User: The target is an RNA-binding S4 domain-containing protein from Bacteroidota: MRIDKYLWCVRYLKTRNQATITCKKGQVKVNDSVVKPSREVYIGDIISLRKNQINYKIKVNDIPPNRVGAKLVDIYRTDLTPKSEFESLELLKFSKDYYRKKGTGRPTKKDRRSLDNYYEEE

My starting design is a 63-residue minibinder: GQEEEDEAFLERQIDRYLAIVDRIPDEAEGEREYDRAFRRMLRRLRRRAKSPIIRAFLAEFEQ

Where does it sit?

Advisor: All structures and binding effects here are computed, not measured. The binder's three helices gather around a target helix carrying the hydrophobic Ile21 and the positively charged Lys24 and Lys25. The end of binder helix 1 and the following loop meet the target's loop residues Arg11, Lys14, Asn52 and Arg67.

User: The starting design is the current lead for the first trial. Would ordering Asp22→Arg give me a better binder?

Advisor: No, a worse one is predicted. Binder Asp22, in helix 1, hydrogen-bonds to target Asn52 and, through its backbone, to Lys14. With arginine, no reliable binding pose emerges. A positive charge probably suits this lysine-bearing patch poorly.

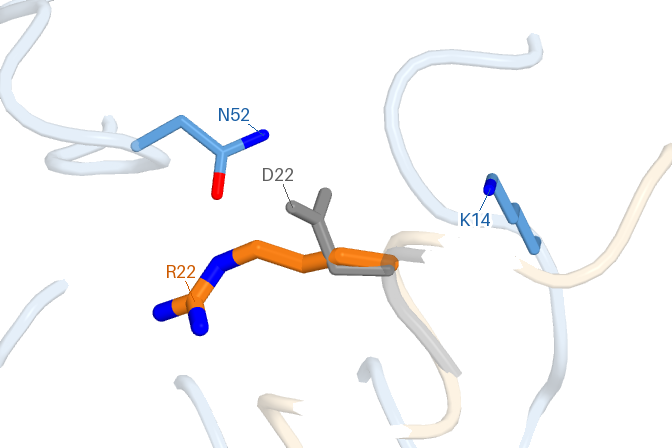
Asp22→Arg laid onto the lead's pose, with the old side chain gray, the new one orange, and target Lys14 and Asn52 blue. Only one of the repeated predictions is pictured each time, with dashes for its possible hydrogen bonds; some don't hold up in repeat predictions, and the text doesn't count them.

User: Is Ile24→Glu a neutral substitution as far as binding goes?

Advisor: Yes, it is predicted to be about neutral, so the lead stays. This binder loop residue keeps its backbone hydrogen bond to target Lys14, which needs no particular side chain. The pose shifts, however, and binder Leu18 loses target Ile21 while binder Asp22 loses its bond to target Asn52.

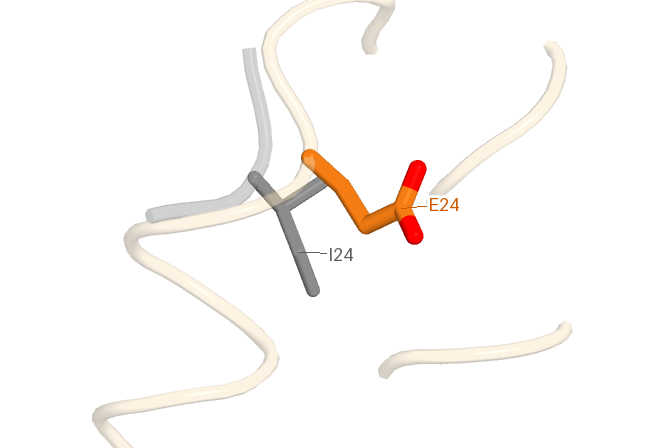
Ile24→Glu, with no target residue near enough to draw.

User: Might Tyr34→Thr bind the target more poorly?

Advisor: Yes, poorer binding is expected. Tyr34, in binder helix 2, rests against target Lys14 and Thr15, and the variant cannot be placed with confidence. Short, branched threonine may fail to reach that loop.

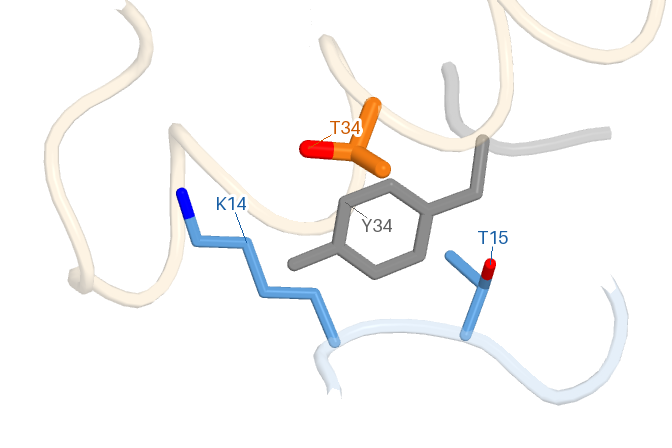
Tyr34→Thr beside target Lys14 and Thr15.

User: What does Tyr17→Phe do to affinity?

Advisor: It reduces predicted affinity. Tyr17, in binder helix 1, lies against target Gln18 and Ile21. Phenylalanine lacks only the hydroxyl, yet the pose becomes uncertain, suggesting that this polar tip matters.

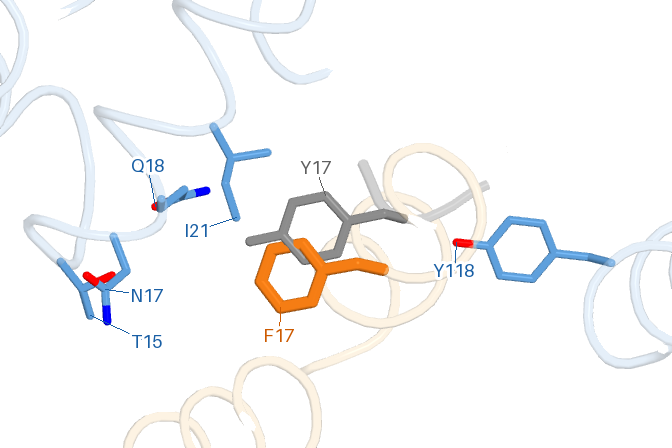
Tyr17→Phe with target Thr15, Asn17, Gln18 and Ile21.

User: Does the binder bind better with Ile24→Ser?

Advisor: No, it should bind worse. Binder Ile24 meets target Lys14 only through its backbone, so the contacts don't explain why serine leaves no dependable pose. Since glutamate is tolerated, a larger side chain may help shape the loop.

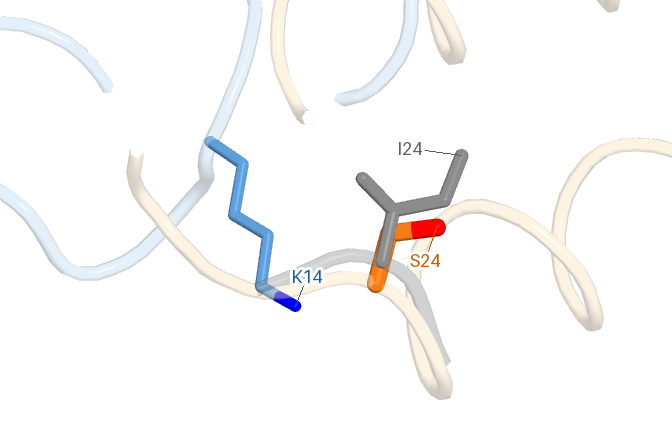
Ile24→Ser overlaid on the lead's pose, near target Lys14.

User: I need a binder at least as good as the current lead. Does Tyr17→His clear that bar?

Advisor: No, it is predicted to fall short. Tyrosine's packing against target Gln18 and Ile21 gives way to an unsettled complex. Taken with phenylalanine, this suggests that the position needs both the larger ring and its hydroxyl.

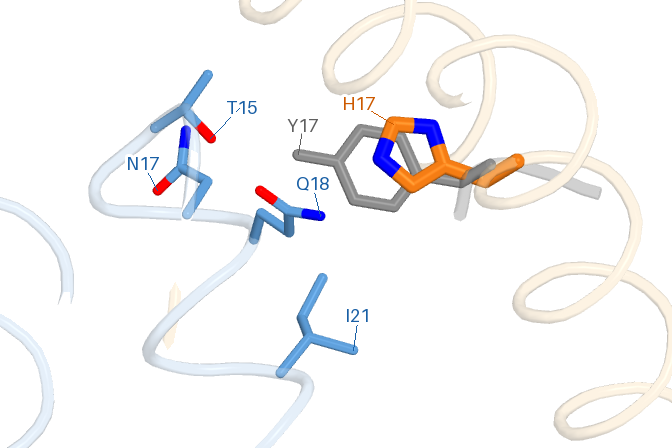
Tyr17→His overlaid on the lead's pose, with target Thr15, Asn17, Gln18 and Ile21.

User: Would ordering Phe38→Ser give me a better binder?

Advisor: No, the prediction is a worse one. Phe38, in binder helix 2, covers target Asn17 and Ile21, whereas the variant finds no convincing fit. Small, polar serine probably leaves a gap in that hydrophobic packing.

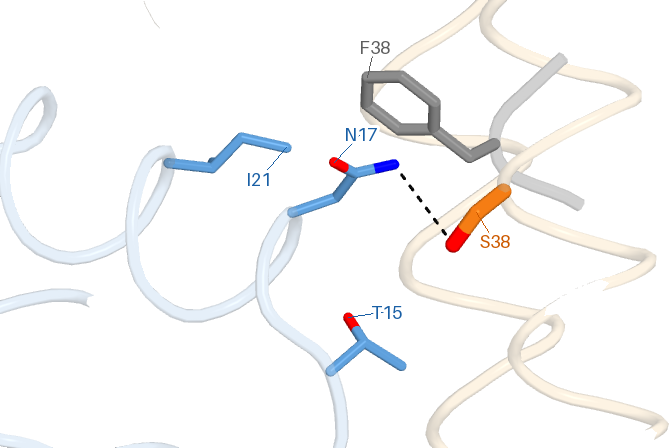
Phe38→Ser with target Thr15, Asn17 and Ile21.

User: Is Asp26→Gln neutral for binding?

Advisor: No, it is predicted to be detrimental. Asp26, in the binder loop, forms salt bridges with target Arg11 and Arg67 and touches Lys14. Uncharged glutamine cannot form salt bridges, which may be why its pose is unreliable.

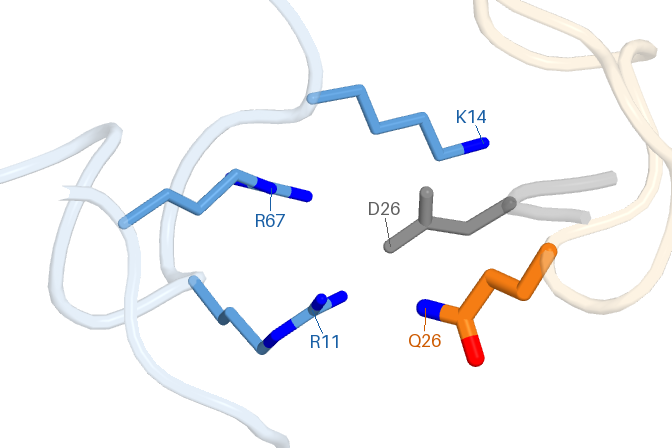
Asp26→Gln overlaid on the lead's pose, with target Arg11, Lys14 and Arg67.

User: Might Ile20→Ser bind more poorly?

Advisor: Yes, weaker binding is expected. Ile20, in binder helix 1, has no consistent target contact, so the interface doesn't account for the variant's doubtful placement. Serine might weaken the binder's own fold.

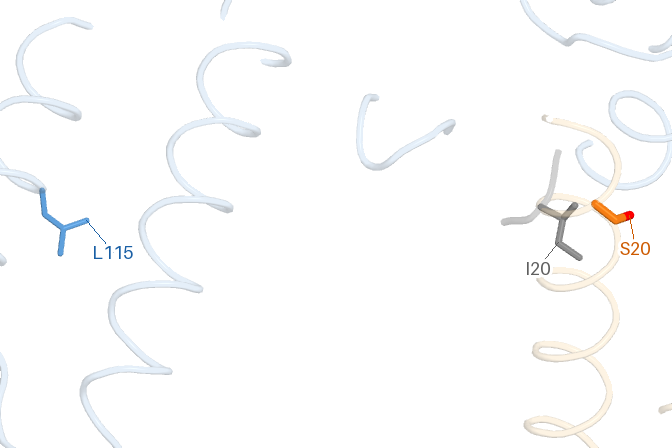
Ile20→Ser with target Leu115.

User: What does Glu60→Pro do to affinity?

Advisor: It lowers the computed affinity. Glu60, in binder helix 3, lies along target Lys24 and forms a salt bridge with it, while the variant has no clear pose. Proline removes the charge and tends to disrupt helices, and either could contribute.

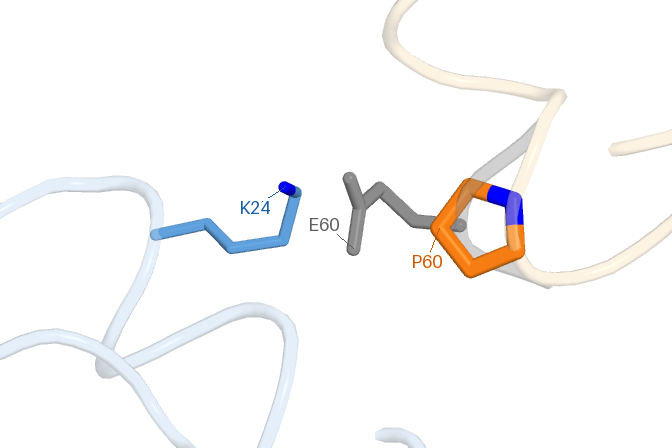
Glu60→Pro overlaid on the lead's pose, beside target Lys24.

User: Is binding better with Asp22→Glu?

Advisor: Yes, it is predicted to be better, and this variant becomes the current lead. Binder Glu22 keeps the hydrogen bonds to target Lys14 and Asn52, adds one to Gln18, and nestles against Lys51 and Asn52. The extra methylene seems to give the same negative charge a more useful reach.

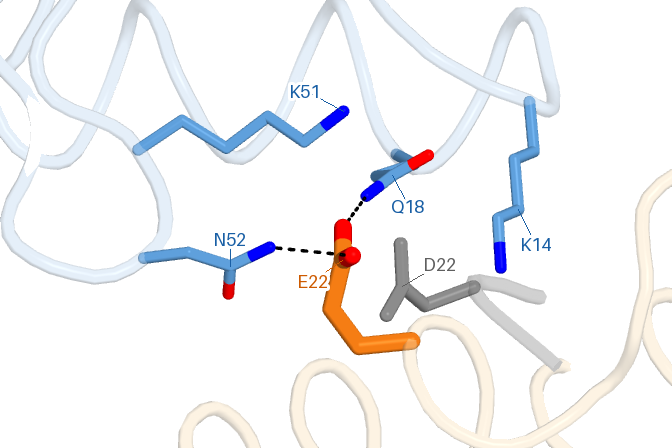
Asp22→Glu with target Lys14, Gln18, Lys51 and Asn52.

User: Does Phe57→Val at least match that new lead?

Advisor: No, it is predicted to fall far short. In the lead, Phe57 of binder helix 3 lies against target Ile21 and Lys24. Valine yields no trustworthy pose; though hydrophobic, it is probably too small to span them.

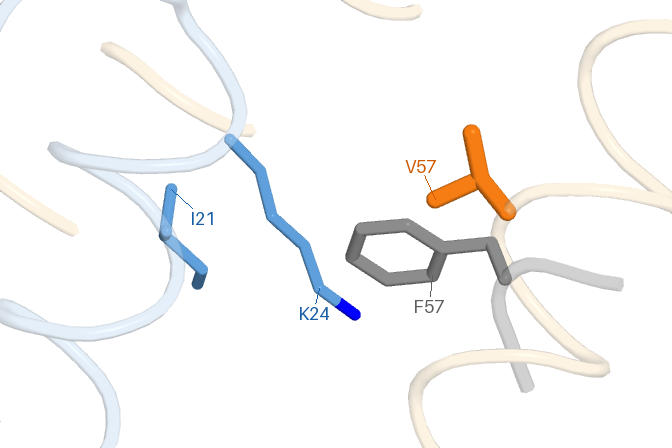
Phe57→Val with target Ile21 and Lys24.

User: Would ordering Phe57→Asn give me a better binder?

Advisor: No, a far worse one is expected. The ring that covers target Ile21 and Lys24 is gone, and the pose is again uncertain. With smaller polar and nonpolar residues both faring badly, hydrophobic bulk appears important here.

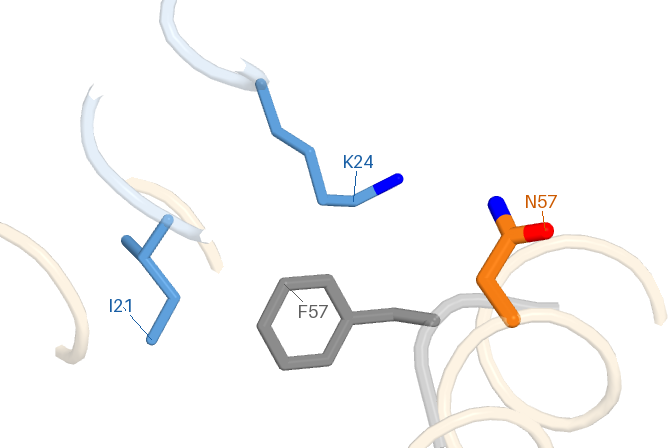
Phe57→Asn overlaid on the lead's pose, with target Ile21 and Lys24.

User: Is Ile14→Met a neutral substitution?

Advisor: No, it is predicted to be beneficial, and it joins Glu22 in the current lead. Ile14, in binder helix 1, touches only target Lys25, whereas methionine also reaches Ile21, plausibly because it is longer and more flexible. Elsewhere, binder Tyr17 gains contact with target Asn17, and binder Asp26 gains packing and a salt bridge with target Lys14.

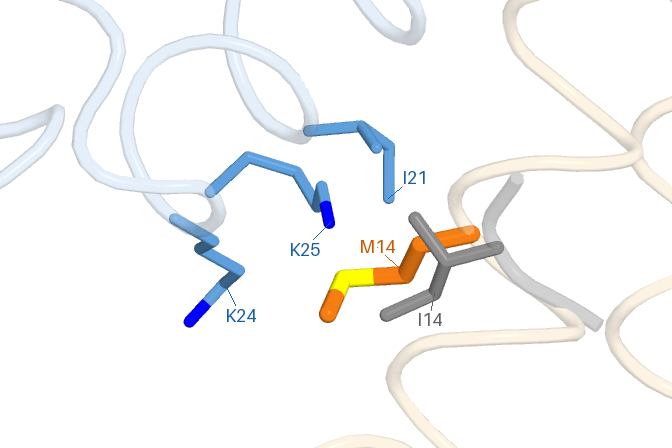
Ile14→Met with target Ile21, Lys24 and Lys25.

User: Might Glu60→Gln bind more poorly?

Advisor: Yes, far poorer binding is expected. Glutamine cannot keep the salt bridge to target Lys24, and the binder has no settled position. Because glutamine is similar in size and comfortable in a helix, this points to the charge more cleanly than proline does.

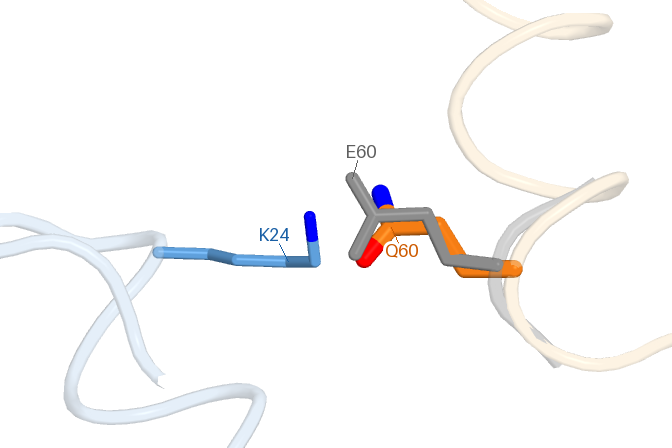
Glu60→Gln overlaid on the lead's pose, beside target Lys24.

User: What does Glu33→Trp do to affinity?

Advisor: It sharply reduces predicted affinity. Glu33, in binder helix 2, makes no lasting target contact, so the contacts leave the loss of a reliable pose unexplained. Added bulk or reduced negative charge might be responsible.

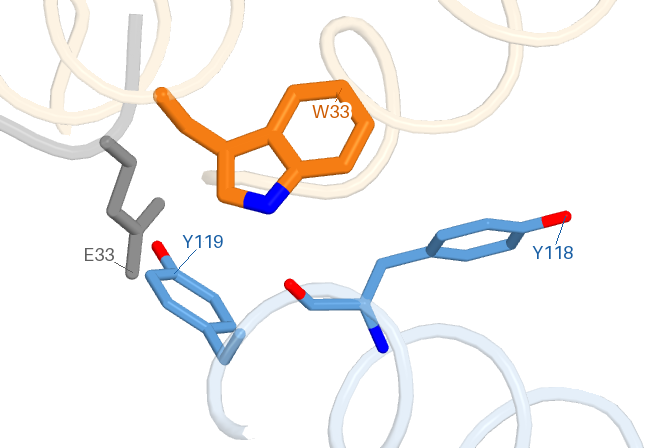
Glu33→Trp with target Tyr118 and Tyr119.

User: Does the binder bind better with Tyr34→Met?

Advisor: Yes, far better by prediction, and the current lead now carries Met34 with Met14 and Glu22. Methionine touches target Lys14 and Thr15, just as tyrosine does. Meanwhile, target Lys14 loses its packing with binder Val21 and its salt bridge with binder Asp26, and binder Glu22 loses its bond to target Gln18. The contacts therefore don't explain the gain. Perhaps methionine offers reach that threonine lacks and adapts to the loop more easily than a rigid ring.

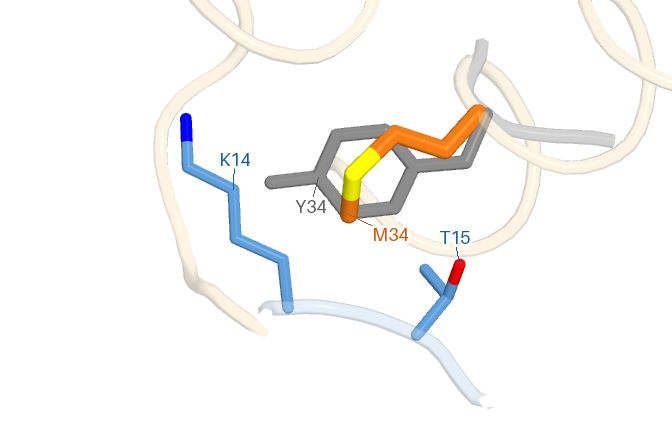
Tyr34→Met beside target Lys14 and Thr15.

User: I need to at least match the current lead. Does Glu22→Ile clear that bar?

Advisor: No, it is expected to fall far short. Binder Glu22 hydrogen-bonds to target Asn52, rests against it, and bonds through its backbone to target Lys14. Isoleucine gives no credible pose, and its side chain cannot hydrogen-bond. Together with arginine and aspartate, it suggests that this position prefers an acid, ideally the longer one.

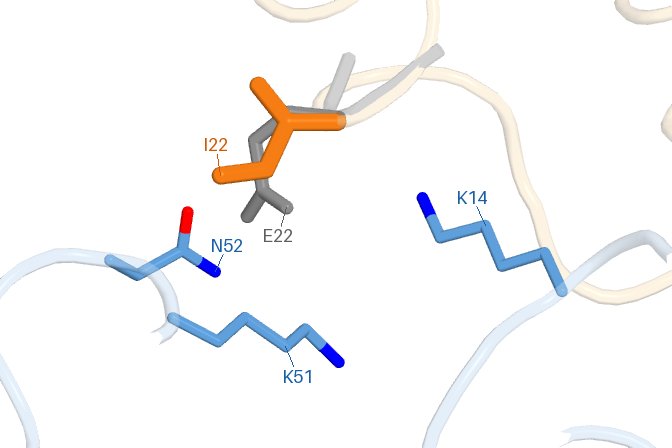
Glu22→Ile overlaid on the lead's pose, with target Lys14, Lys51 and Asn52.

User: Would ordering Glu11→Lys give me a better binder?

Advisor: No, a far worse one is predicted. In the lead, Glu11 of binder helix 1 forms a salt bridge with target Lys25. Reversing the charge likely turns attraction into repulsion, and the complex becomes ill-defined.

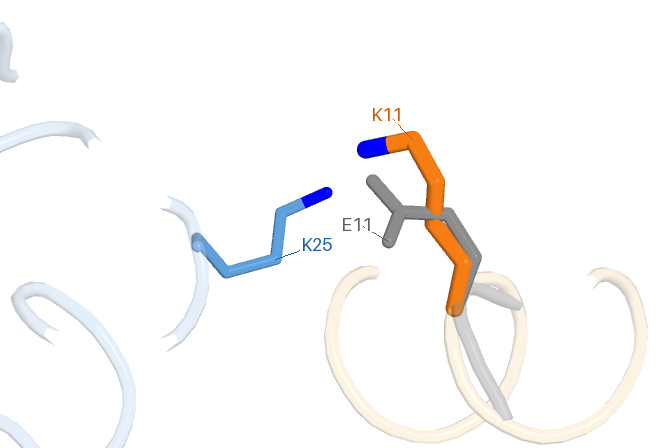
Glu11→Lys overlaid on the lead's pose, beside target Lys25.

User: Which design ranks highest overall?

Advisor: Ile14→Met/Asp22→Glu/Tyr34→Met, which is predicted to bind far better than the start and has a confidently modelled interface. Its sequence is: GQEEEDEAFLERQMDRYLAIVERIPDEAEGEREMDRAFRRMLRRLRRRAKSPIIRAFLAEFEQ

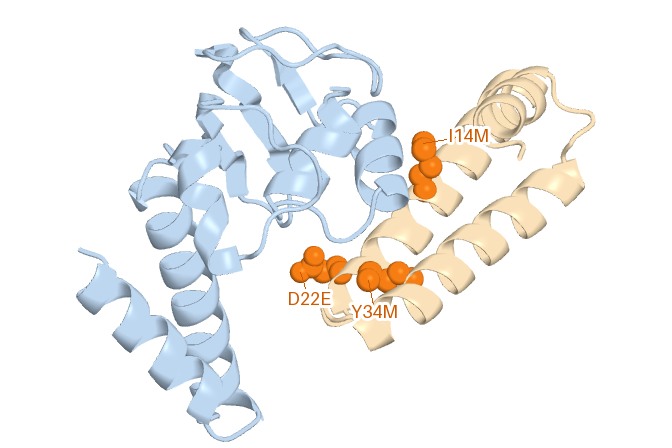
The final complex, with the target pale blue, the binder pale orange, and the side chains of Ile14→Met/Asp22→Glu/Tyr34→Met as orange spheres.

User: What does this target want from a binder?

Advisor: The predictions favor large hydrophobic side chains around target Ile21, supplied by binder Met14, Tyr17, Leu18, Phe38, Met41, Phe57 and Phe61. Phenylalanine is preferred to the smaller residues tried at 38 and 57, and methionine to isoleucine at 14. Position 17 favors tyrosine, which in the final design hydrogen-bonds to the backbone of target Gln18.

Around that center, they favor acids facing the target's basic and polar residues. Binder Glu11 and Asp15 pair with target Lys25, binder Glu60 with target Lys24, and binder Asp26 with target Arg67, while binder Glu22 reaches target Asn52. Target Lys14 is held by backbone hydrogen bonds from binder positions 21, 22 and 24, with a flexible methionine favored alongside at 34. The roles of binder Asp15, Leu18, Val21, Met41 and Phe61 rest on modelled contacts alone, since no trial changes them.

The predictions disfavor neutralizing or reversing the interface acids, shrinking the hydrophobic anchors, and placing threonine at 34 or proline at 60. They also disfavor serine at 20 or 24 and tryptophan at 33, so a side chain without a steady target contact is not necessarily free to change.